# Mutating an antibody Fv against a bacterial four-helix bundle

## The starting design and how it sits

The starting design is an antibody Fv, a pair of heavy and light variable domains, set against a bacterial four-helix bundle protein.

Target sequence: MVTRFEDLVCWQEATSLAVEIYAVSRNGNFRQDFGFRDQLRRSAVSIASNIAEGKERETVPEFIRYLYIAKGSAGELKTQIIIAQQIGYVEQDCAKNLRQRVEKVSAMLGALIKTLKRK

Starting design: VH: QVHLVQSGAEVKEPGSSVTVSCKASGGTFDDYVISWVRQAPGQGLEWMGGILPEFGLETSAQRFQGRVTFTADESTTTVYMDLSSLRSDDTAVYYCARGEPDPDNIVNPLLSLYFDSWGQGTLVTVSS VL: EIVMTQSPATLSLSSGERATLSCRASRSVGTKLAWYQQKPGQAPRLLIYDASKLATGFSARFAGSGSGTEFTLTISSLQSEDSAIYYCQQNFFSPSLTFGQGTKVEIK

Predicted complex (target, then binder):
């Protein structure tokens, strides 16, 4: 049985999070701050993209490497959400929800990495 | 060696919520999934979901999504199952069970290979 | 979701007889199959893991076999303490776990 990256729950959650980031950043203060909005969206998309790229690589060590890169992108996104809240682009409750979702994806990546290292 | 001790029986009204606790003694949560399985009177076993306390991650069976939440307190080695919007067909014995994640299951790392330790069960009765 | 189907629903045998319990998966689960024993009023106990490996604390009278979609639990010489319900369970590359509906083993 061949597992595809679309089957991975971490990829599904990361993809859903990226969609929510686009929704949150579509309007309001984000419309006028193209640079920050683009950074936020790139970081969010990069999480799912690196999961998928890692899964398509030949070896388990390479997959783990890309999962760590995805975790790095989650750290970037979390930072950008914190900044967005502090500069008034995102309401406190919305920012808290987004931070919790990013933290969940990062934890899922950590759990998957640990599983792969047991092999 | 690990003993899972669950909270006592509960009688609940329809529409209310219940919390069942599961305390692990003789070990830590590291490297383990704590899962929840229920059994209605005279019926078989039904997996509800579980939590990987080390990472604070939970998963649930599709039929319970939106109604069940799993949390963990690592300082007391206790896991909690919260089931809301109770109805009469939720009357069952609720078990917590421990297992190691399946190293081959990269789809969902929160799933156990098998359940090597079980709590004693908690009867939850939802009055009709 | 992988559906697990057990047969028979009830197996009534005399002490000393050989019991054969079947578990069928709706699609291949490789050897990712466990069996549990549950006595009245008790929690289930892990009996067999990886389709054929006996858990500690059980007699060699219990044997598991099979792979893919067809699995068998055999009790070579049924004892009174083996009266219980037996469940199979899979965890093969699936977002969820599933159990069979159980086979009740009784002593006549």
């Amino acid at each position: 049985m061949v597992t595809r990256f679309e089957d991975l729950v971490c990829w599904q959650e990361a993809t859903s999070l990226a969609v929510e980031i686009y929704a949150v950043s579509r309007n309001g203060n984000f419309r006028q701050d193209f640079g920050f909005r683009d950074q936020l969206r790139r970081s969010a998309v990069s999480i799912a993209s690196n999961i998928a790229e890692g899964k398509e690589r030949e070896t388990v060590p390479e997959f783990i490497r890309y999962l760590y890169i995805a975790k790095g992108s989650a750290g970037e996104l979390k930072t950008q959400i914190i900044i967005a809240q502090q500069i008034g682009y995102v309401e406190q409750d919305c920012a808290k929800n987004l931070r919790q979702r990013v933290e969940k994806v990062s934890a899922m990546l950590g759990a998957l990495i640990k599983t792969l290292k047991r092999k | 060696q690990v003993h899972l001790v669950q909270s006592g029986a509960e009688v609940k009204e329809p529409g209310s919520s219940v919390t069942v606790s599961c305390k692990a003694s003789g070990g830590t949560f590291d490297d383990y999934v704590i899962s929840w399985v229920r059994q209605a009177p005279g019926q078989g076993l039904e997996w509800m979901g579980g939590i990987l306390p080390e990472f604070g991650l939970e998963t649930s069976a599709q039929r319970f999504q939106g109604r069940v939440t799993f949390t963990a307190d690592e300082s007391t080695t206790t896991v909690y199952m919260d089931l809301s919007s109770l109805r009469s067909d939720d009357t069952a014995v609720y078990y917590c069970a421990r297992g190691e994640p399946d190293p081959d299951n990269i789809v969902n790392p929160l799933l156990s290979l098998y359940f090597d330790s079980w709590g004693q069960g908690t009867l939850v009765t939802v009055s009709s | 979701e992988i559906v697990m189907t057990q047969s028979p629903a009830t197996l009534s045998l005399s002490s000393g007889e050989r019991a054969t319990l079947s578990c069928r998966a709706s699609r291949s689960v490789g050897t990712k199959l466990a069996w549990y024993q549950q006595k009245p009023g008790q929690a289930p106990r892990l009996l067999i893991y990886d389709a054929s490996k006996l858990a500690t604390g059980f007699s060699a009278r219990f044997a598991g076999s099979g792979s893919g979609t067809e699995f068998t639990l055999t009790i070579s010489s049924l004892q009174s303490e083996d009266s219980a319900i037996y469940y199979c369970q899979q965890n093969f590359f699936s977002p969820s776990l599933t159990f069979g509906q159980g086979t009740k083993v009784e002593i006549k």

Residues are numbered sequentially along each chain, not by an antibody numbering scheme. All structures here are computed, and the effect of each mutation is inferred from how a prediction rates the interface, with nothing measured in the laboratory.

The heavy chain makes most of the contacts. In its third binding loop, CDR-H3, Ile106 nestles among target Thr3, Leu8, Lys55, Leu112 and Leu116. Heavy Val107 rests against target Asp7 and forms a backbone-to-backbone hydrogen bond with target Val9, which heavy Asn108 also touches. Heavy Pro109 lies on target Ala111 and Leu112, and heavy Pro101 meets target Arg118.

CDR-H2 follows the target's C-terminal helix, with heavy Phe55 over target Gly110, Ala111 and Lys114, and heavy Leu57 against target Ala107 and Met108. Heavy Glu54 forms a salt bridge with target Lys114, while heavy Asp31 in CDR-H1 pairs with both Lys114 and Arg118. Light Phe92 and Phe93, in CDR-L3, contact target Met1.

Each round is compared with the baseline, meaning the best design up to that point.

## CDR-H3 and CDR-L3

Round 1. What happens on mutating heavy valine 107 to threonine?

Result: The modelled interface improves, and the mutation joins the baseline. Threonine keeps both the contact with target Asp7 and the backbone hydrogen bond to target Val9. It has nearly the shape of valine, with a hydroxyl in place of one methyl group. A more polar side chain plausibly suits the neighboring aspartate, although no new bond appears to confirm this.

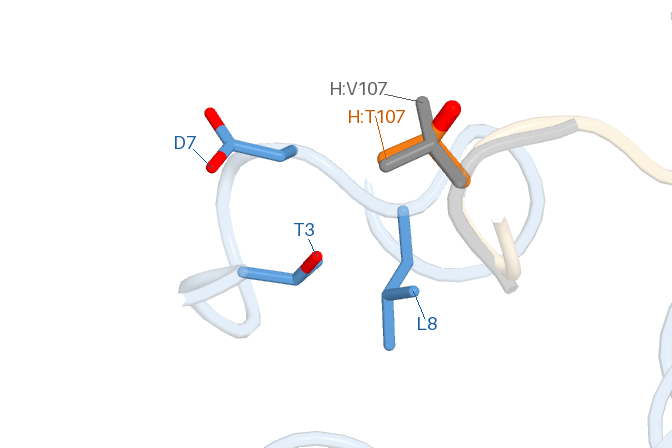
Heavy valine 107 to threonine, with the old side chain in gray, the new one in orange, and target Thr3, Asp7 and Leu8 in blue. Throughout, dashed lines are the polar contacts of just the one model drawn; the text follows the consensus of the predictions, so the two can differ.

Round 2. How does the design respond to changing light phenylalanine 92 to tyrosine?

Result: Predicted binding is about the same, so the baseline keeps phenylalanine. Either ring lies against target Met1, and the added hydroxyl finds no new partner on the target.

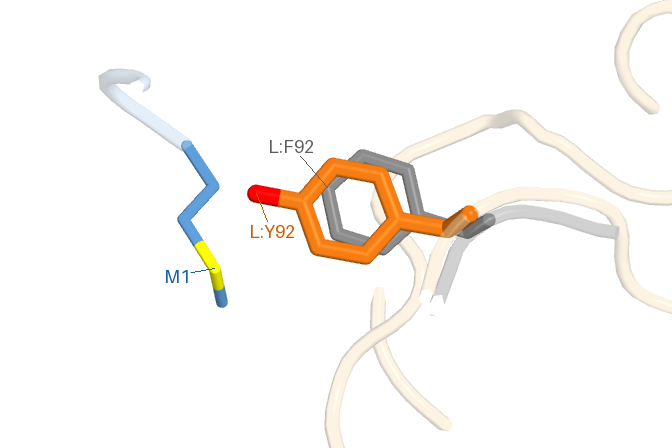
Light phenylalanine 92 to tyrosine, beside target Met1.

Round 3. What follows from mutating heavy serine 112 to valine together with light phenylalanine 92 to methionine?

Result: The pair is computed to be favorable, and both mutations are carried forward. Light Met92 contacts target Met1 as the phenylalanine did, and heavy position 112 has no steady contact with the target as either serine or valine. Elsewhere, heavy Pro103 loses its contact with target Lys119. These contacts do not explain the gain, and neither mutation can be credited alone.

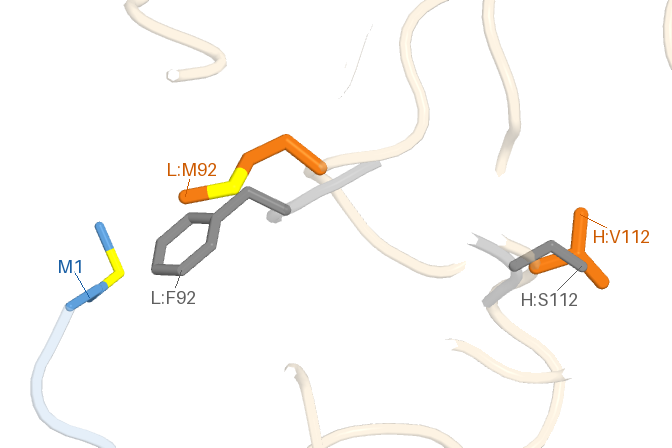
Light phenylalanine 92 to methionine and heavy serine 112 to valine, shown with target Met1.

Round 4. What is the effect of changing heavy tyrosine 114 to glycine?

Result: Predicted binding is stronger, and heavy Gly114 enters the baseline. Neither residue makes a lasting contact with the target, so the effect is presumably indirect. Removing a bulky ring and freeing the backbone may let CDR-H3 settle more comfortably, but the contacts offer no evidence of this.

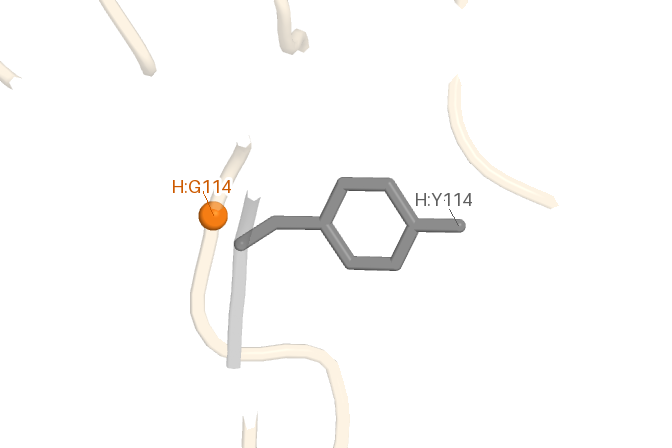
Heavy tyrosine 114 to glycine, with no target residue near enough to be drawn.

## The heavy loops between the target's two ends

Round 5. Heavy Ile106 now sits against target Leu8, Leu112 and Leu116. What comes of mutating heavy isoleucine 106 to arginine?

Result: The modelled interface deteriorates, and isoleucine stays. Arginine still reaches target Leu112 and Leu116 and adds Thr115, but it gives up Leu8 and brings its positive charge close to target Lys119. The likely costs are repulsion between like charges and a poorer match to the leucines, whose hydrocarbon side chains offer a charged group no partner.

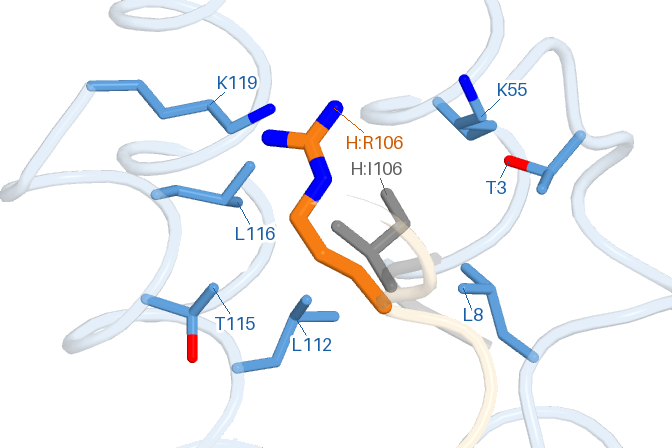
Heavy isoleucine 106 to arginine, among target Thr3, Leu8, Lys55, Leu112, Thr115, Leu116 and Lys119.

Round 6. How does mutating heavy asparagine 108 to aspartate affect the interface?

Result: The mutation is computed to be neutral and is not kept. The two residues are alike in size and shape, and both rest on target Val9. That contact seems indifferent to whether the side chain ends in an amide or a carboxylate.

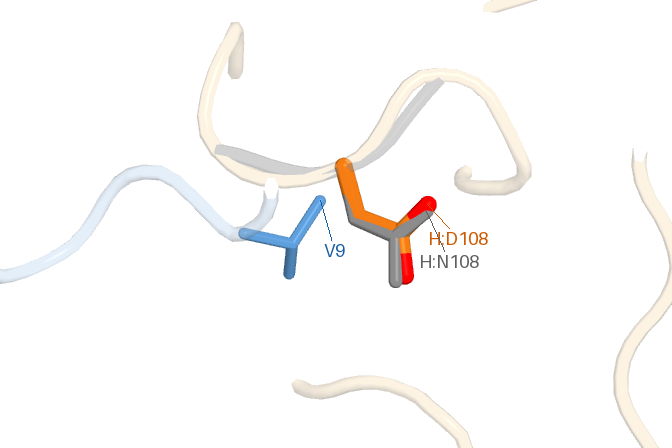
Heavy asparagine 108 to aspartate, next to target Val9.

Round 7. What happens when heavy leucine 57 to phenylalanine is combined with heavy isoleucine 106 to serine?

Result: Predicted binding is far weaker, and the baseline stands. Heavy Phe57 keeps target Met108 but trades Ala107 for Lys104. Heavy Ser106 only grazes target Leu8 and Leu112 and no longer reaches Leu116. A small polar residue probably leaves this hydrophobic patch poorly covered, although the ring at heavy position 57 may share the blame.

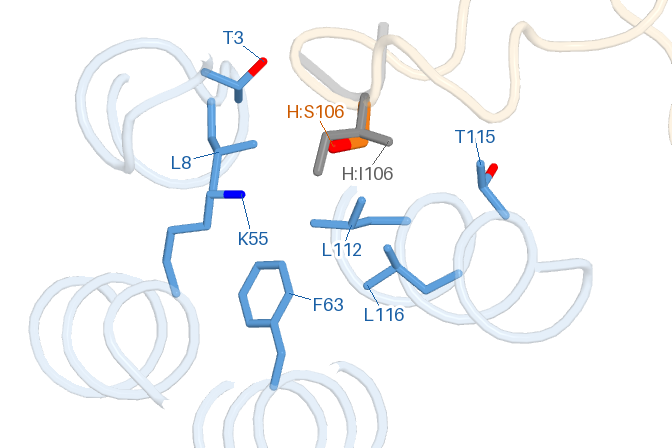
Heavy isoleucine 106 to serine, with target Thr3, Leu8, Lys55, Phe63, Leu112, Thr115 and Leu116.

Round 8. What does changing heavy threonine 107 to leucine do?

Result: It is computed to be unfavorable, so threonine remains. Leucine preserves the contact with target Asp7 and the backbone bond to Val9, and it also reaches target Thr3. Next door, however, heavy Ile106 loses target Leu116. The larger side chain may shift the loop, gaining its own contact at the expense of a more useful one.

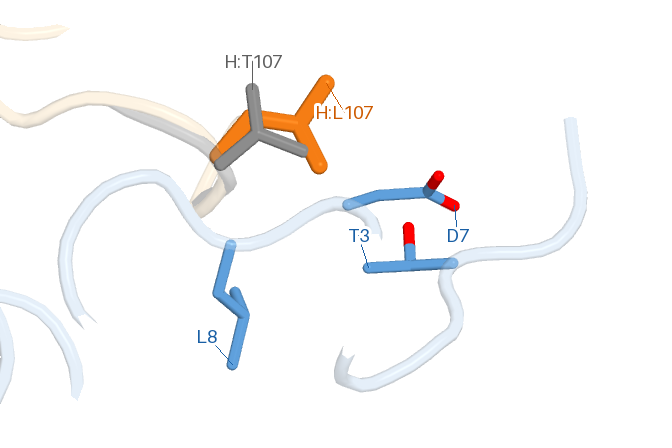
Heavy threonine 107 to leucine, near target Thr3, Asp7 and Leu8.

## CDR-H2 along the C-terminal helix

Round 9. How does the design fare on mutating heavy leucine 52 to isoleucine?

Result: The modelled interface is essentially unchanged, and the baseline retains leucine. Heavy Leu52 only brushes target Ala111, and isoleucine has no steady target contact at all. Meanwhile heavy Leu57 picks up target Lys104. Heavy position 52 appears peripheral enough to accept either isomer.

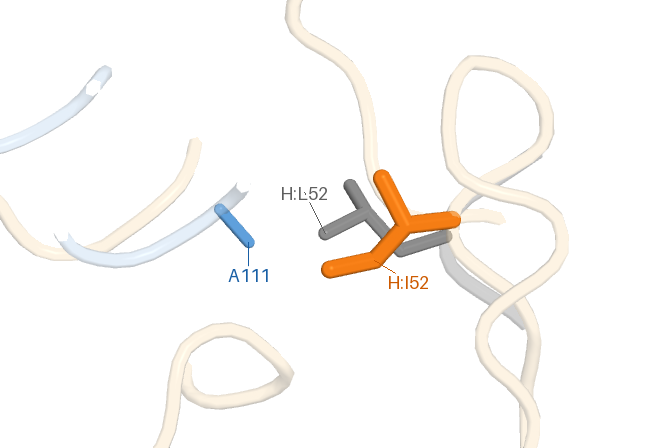
Heavy leucine 52 to isoleucine, shown with target Ala111.

Round 10. What is the outcome of changing heavy leucine 57 to tryptophan?

Result: Predicted binding is weaker, and the mutation is dropped. Leucine lies on target Ala107 and Met108, whereas tryptophan leaves Ala107 and spreads across Val9, Lys104, Met108 and Ala111. At the same time, heavy Ile106 loses target Leu112. As in round 8, a bigger residue touches more of the target while apparently disturbing the fit at the leucine patch.

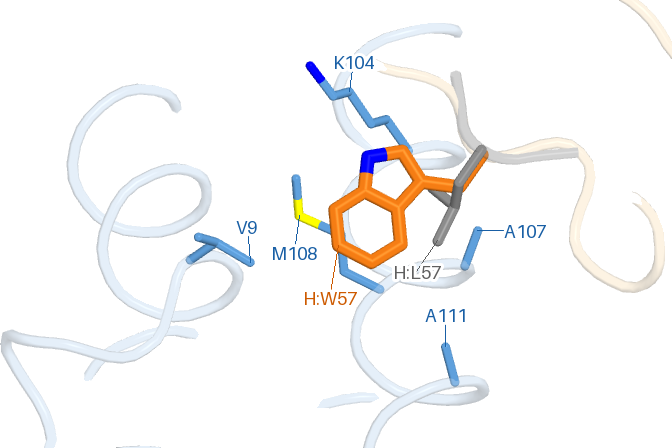
Heavy leucine 57 to tryptophan, against target Val9, Lys104, Ala107, Met108 and Ala111.

## The CDR-H3 tip and the surrounding rim

Round 11. What results from pairing heavy isoleucine 106 to valine with heavy asparagine 108 to proline?

Result: The modelled interface deteriorates sharply, and neither mutation is kept. Valine, one carbon smaller than isoleucine, retains only a faint contact with target Leu8. Heavy Pro108 still touches target Val9, but heavy Thr107, between the two mutations, loses both its contact with target Asp7 and its backbone bond to Val9. Proline restricts the backbone and may bend the loop out of register, while valine may underfill the patch. This round cannot separate the two effects.

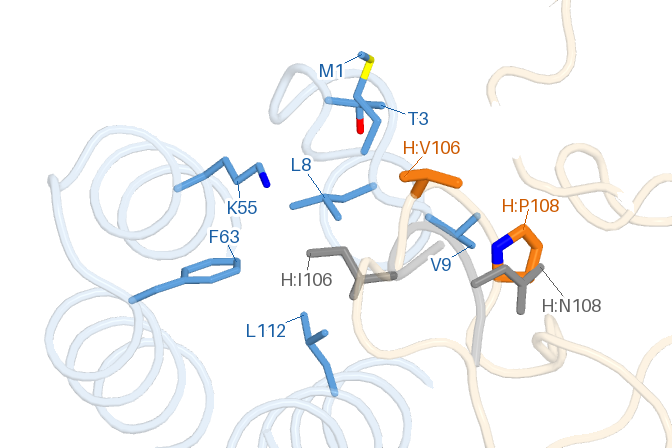
Heavy isoleucine 106 to valine and heavy asparagine 108 to proline, with target Met1, Thr3, Leu8, Val9, Lys55, Phe63 and Leu112.

Round 12. What happens on mutating heavy isoleucine 106 to proline along with light methionine 92 to lysine?

Result: The combination is computed to be unfavorable, leaving the baseline as it is. Proline merely skims target Leu8, Leu112 and Thr115, where isoleucine sits firmly on the leucines. Light Lys92 also makes less contact with target Met1 than methionine does. Looser hydrophobic packing is a reasonable explanation, and either site could contribute.

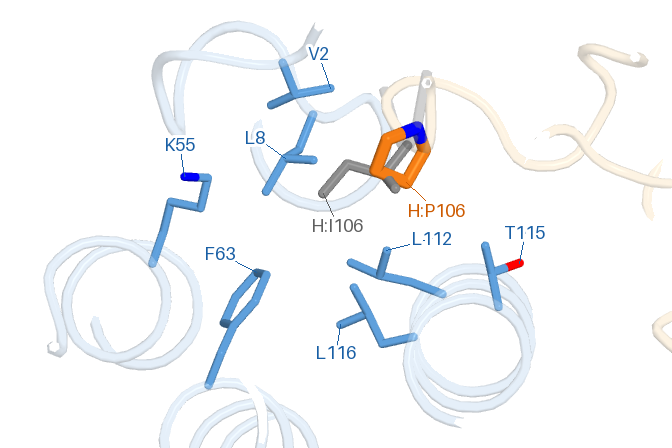
Heavy isoleucine 106 to proline, amid target Val2, Leu8, Lys55, Phe63, Leu112, Thr115 and Leu116.

Round 13. What is the effect of changing light methionine 92 to asparagine?

Result: Predicted binding hardly moves, and methionine stays. Asparagine makes only glancing contact with target Met1, so close packing there seems to matter little. This points toward the heavy-chain proline as the main cost in round 12, though lysine at light position 92 is not tested alone.

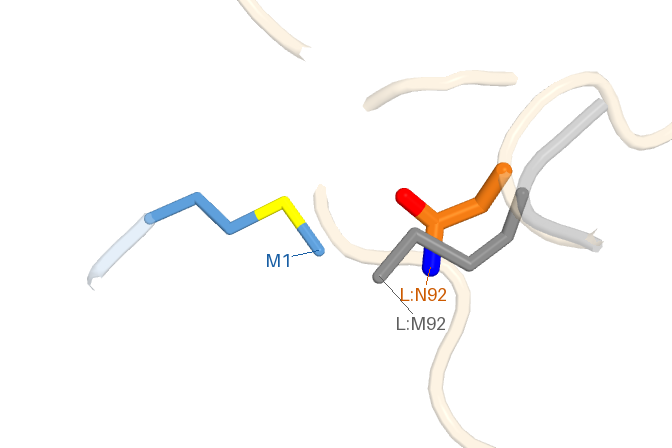
Light methionine 92 to asparagine, beside target Met1.

Round 14. How does the interface respond to heavy aspartate 31 to asparagine together with heavy proline 103 to valine?

Result: Together they are computed to be neutral, and neither is carried forward. Heavy position 31 loses its salt bridge to target Lys114 and instead leans on Arg118. Heavy Val103 firms up the proline's slight contact with target Thr115 and adds a backbone hydrogen bond to target Lys119. The loss and the gains may cancel, or each may simply be small.

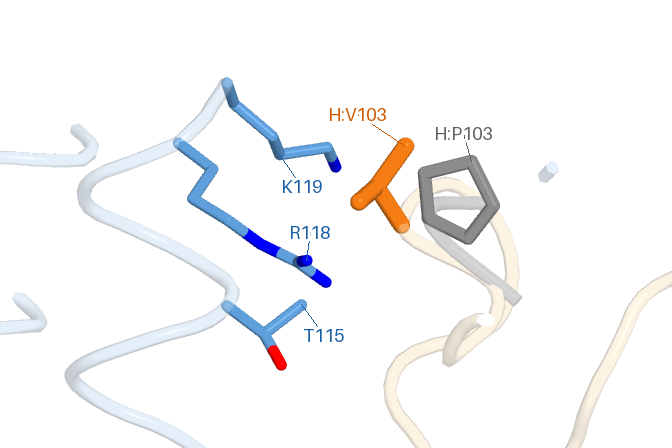
Heavy proline 103 to valine, near target Thr115, Arg118 and Lys119.

Round 15. What follows from mutating heavy threonine 107 to isoleucine?

Result: Predicted binding weakens, so the baseline keeps threonine. The contact with target Asp7 and the backbone bond to Val9 both survive, but heavy Ile106 again loses target Leu116. Isoleucine branches at its beta carbon just as threonine does, so branching alone is evidently not enough. With valine, leucine and isoleucine all falling behind threonine, the position seems to suit a residue that is both compact and polar.

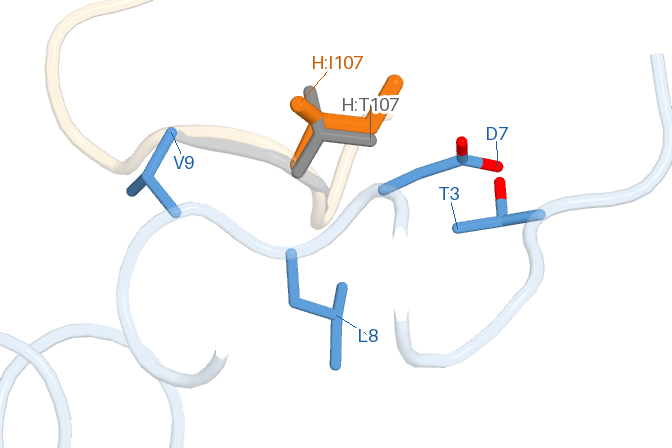
Heavy threonine 107 to isoleucine, with target Thr3, Asp7, Leu8 and Val9.

## The whole interface

The best design is the baseline set in round 4, and its predicted binding is far stronger than that of the start. It carries heavy valine 107 to threonine, heavy serine 112 to valine, heavy tyrosine 114 to glycine and light phenylalanine 92 to methionine. Its interface is modelled with confidence, though whether it really binds is unknown.

Final design: VH: QVHLVQSGAEVKEPGSSVTVSCKASGGTFDDYVISWVRQAPGQGLEWMGGILPEFGLETSAQRFQGRVTFTADESTTTVYMDLSSLRSDDTAVYYCARGEPDPDNITNPLLVLGFDSWGQGTLVTVSS VL: EIVMTQSPATLSLSSGERATLSCRASRSVGTKLAWYQQKPGQAPRLLIYDASKLATGFSARFAGSGSGTEFTLTISSLQSEDSAIYYCQQNMFSPSLTFGQGTKVEIK

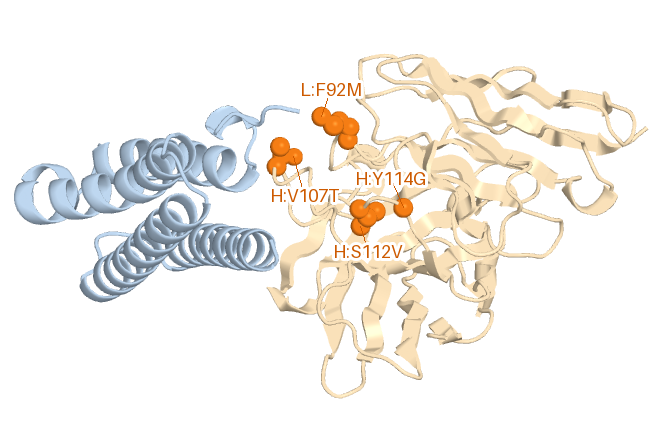
The whole final complex, with the target in pale blue, the binder in pale orange, and side chains that differ from the start as orange spheres.

The predictions favor a binder anchored by the tip of CDR-H3. Heavy position 106 suits a hydrophobic side chain that covers target Leu8, Leu112 and Leu116, and every design that replaces its isoleucine fares worse, though only arginine is tried alone. Heavy position 107 does best with a small, polar threonine beside target Asp7, its backbone bonded to Val9.

Along the C-terminal helix, the favored design keeps heavy Leu57 on target Ala107 and Met108. Heavy Phe55 and Pro109 add nonpolar contact, and acidic heavy Asp31 and Glu54 face target Lys114, although none of these is tested in isolation. Away from the target, glycine is preferred to tyrosine at heavy position 114. Light position 92 accepts varied side chains, and heavy positions 52 and 108 tolerate replacements of similar size.

The predictions argue against positive charge at heavy position 106, and probably against small residues there or proline at heavy 106 or 108. They also disfavor extra bulk at heavy 57 and 107, where larger side chains tend to come with a looser fit of heavy Ile106 against the target's leucines.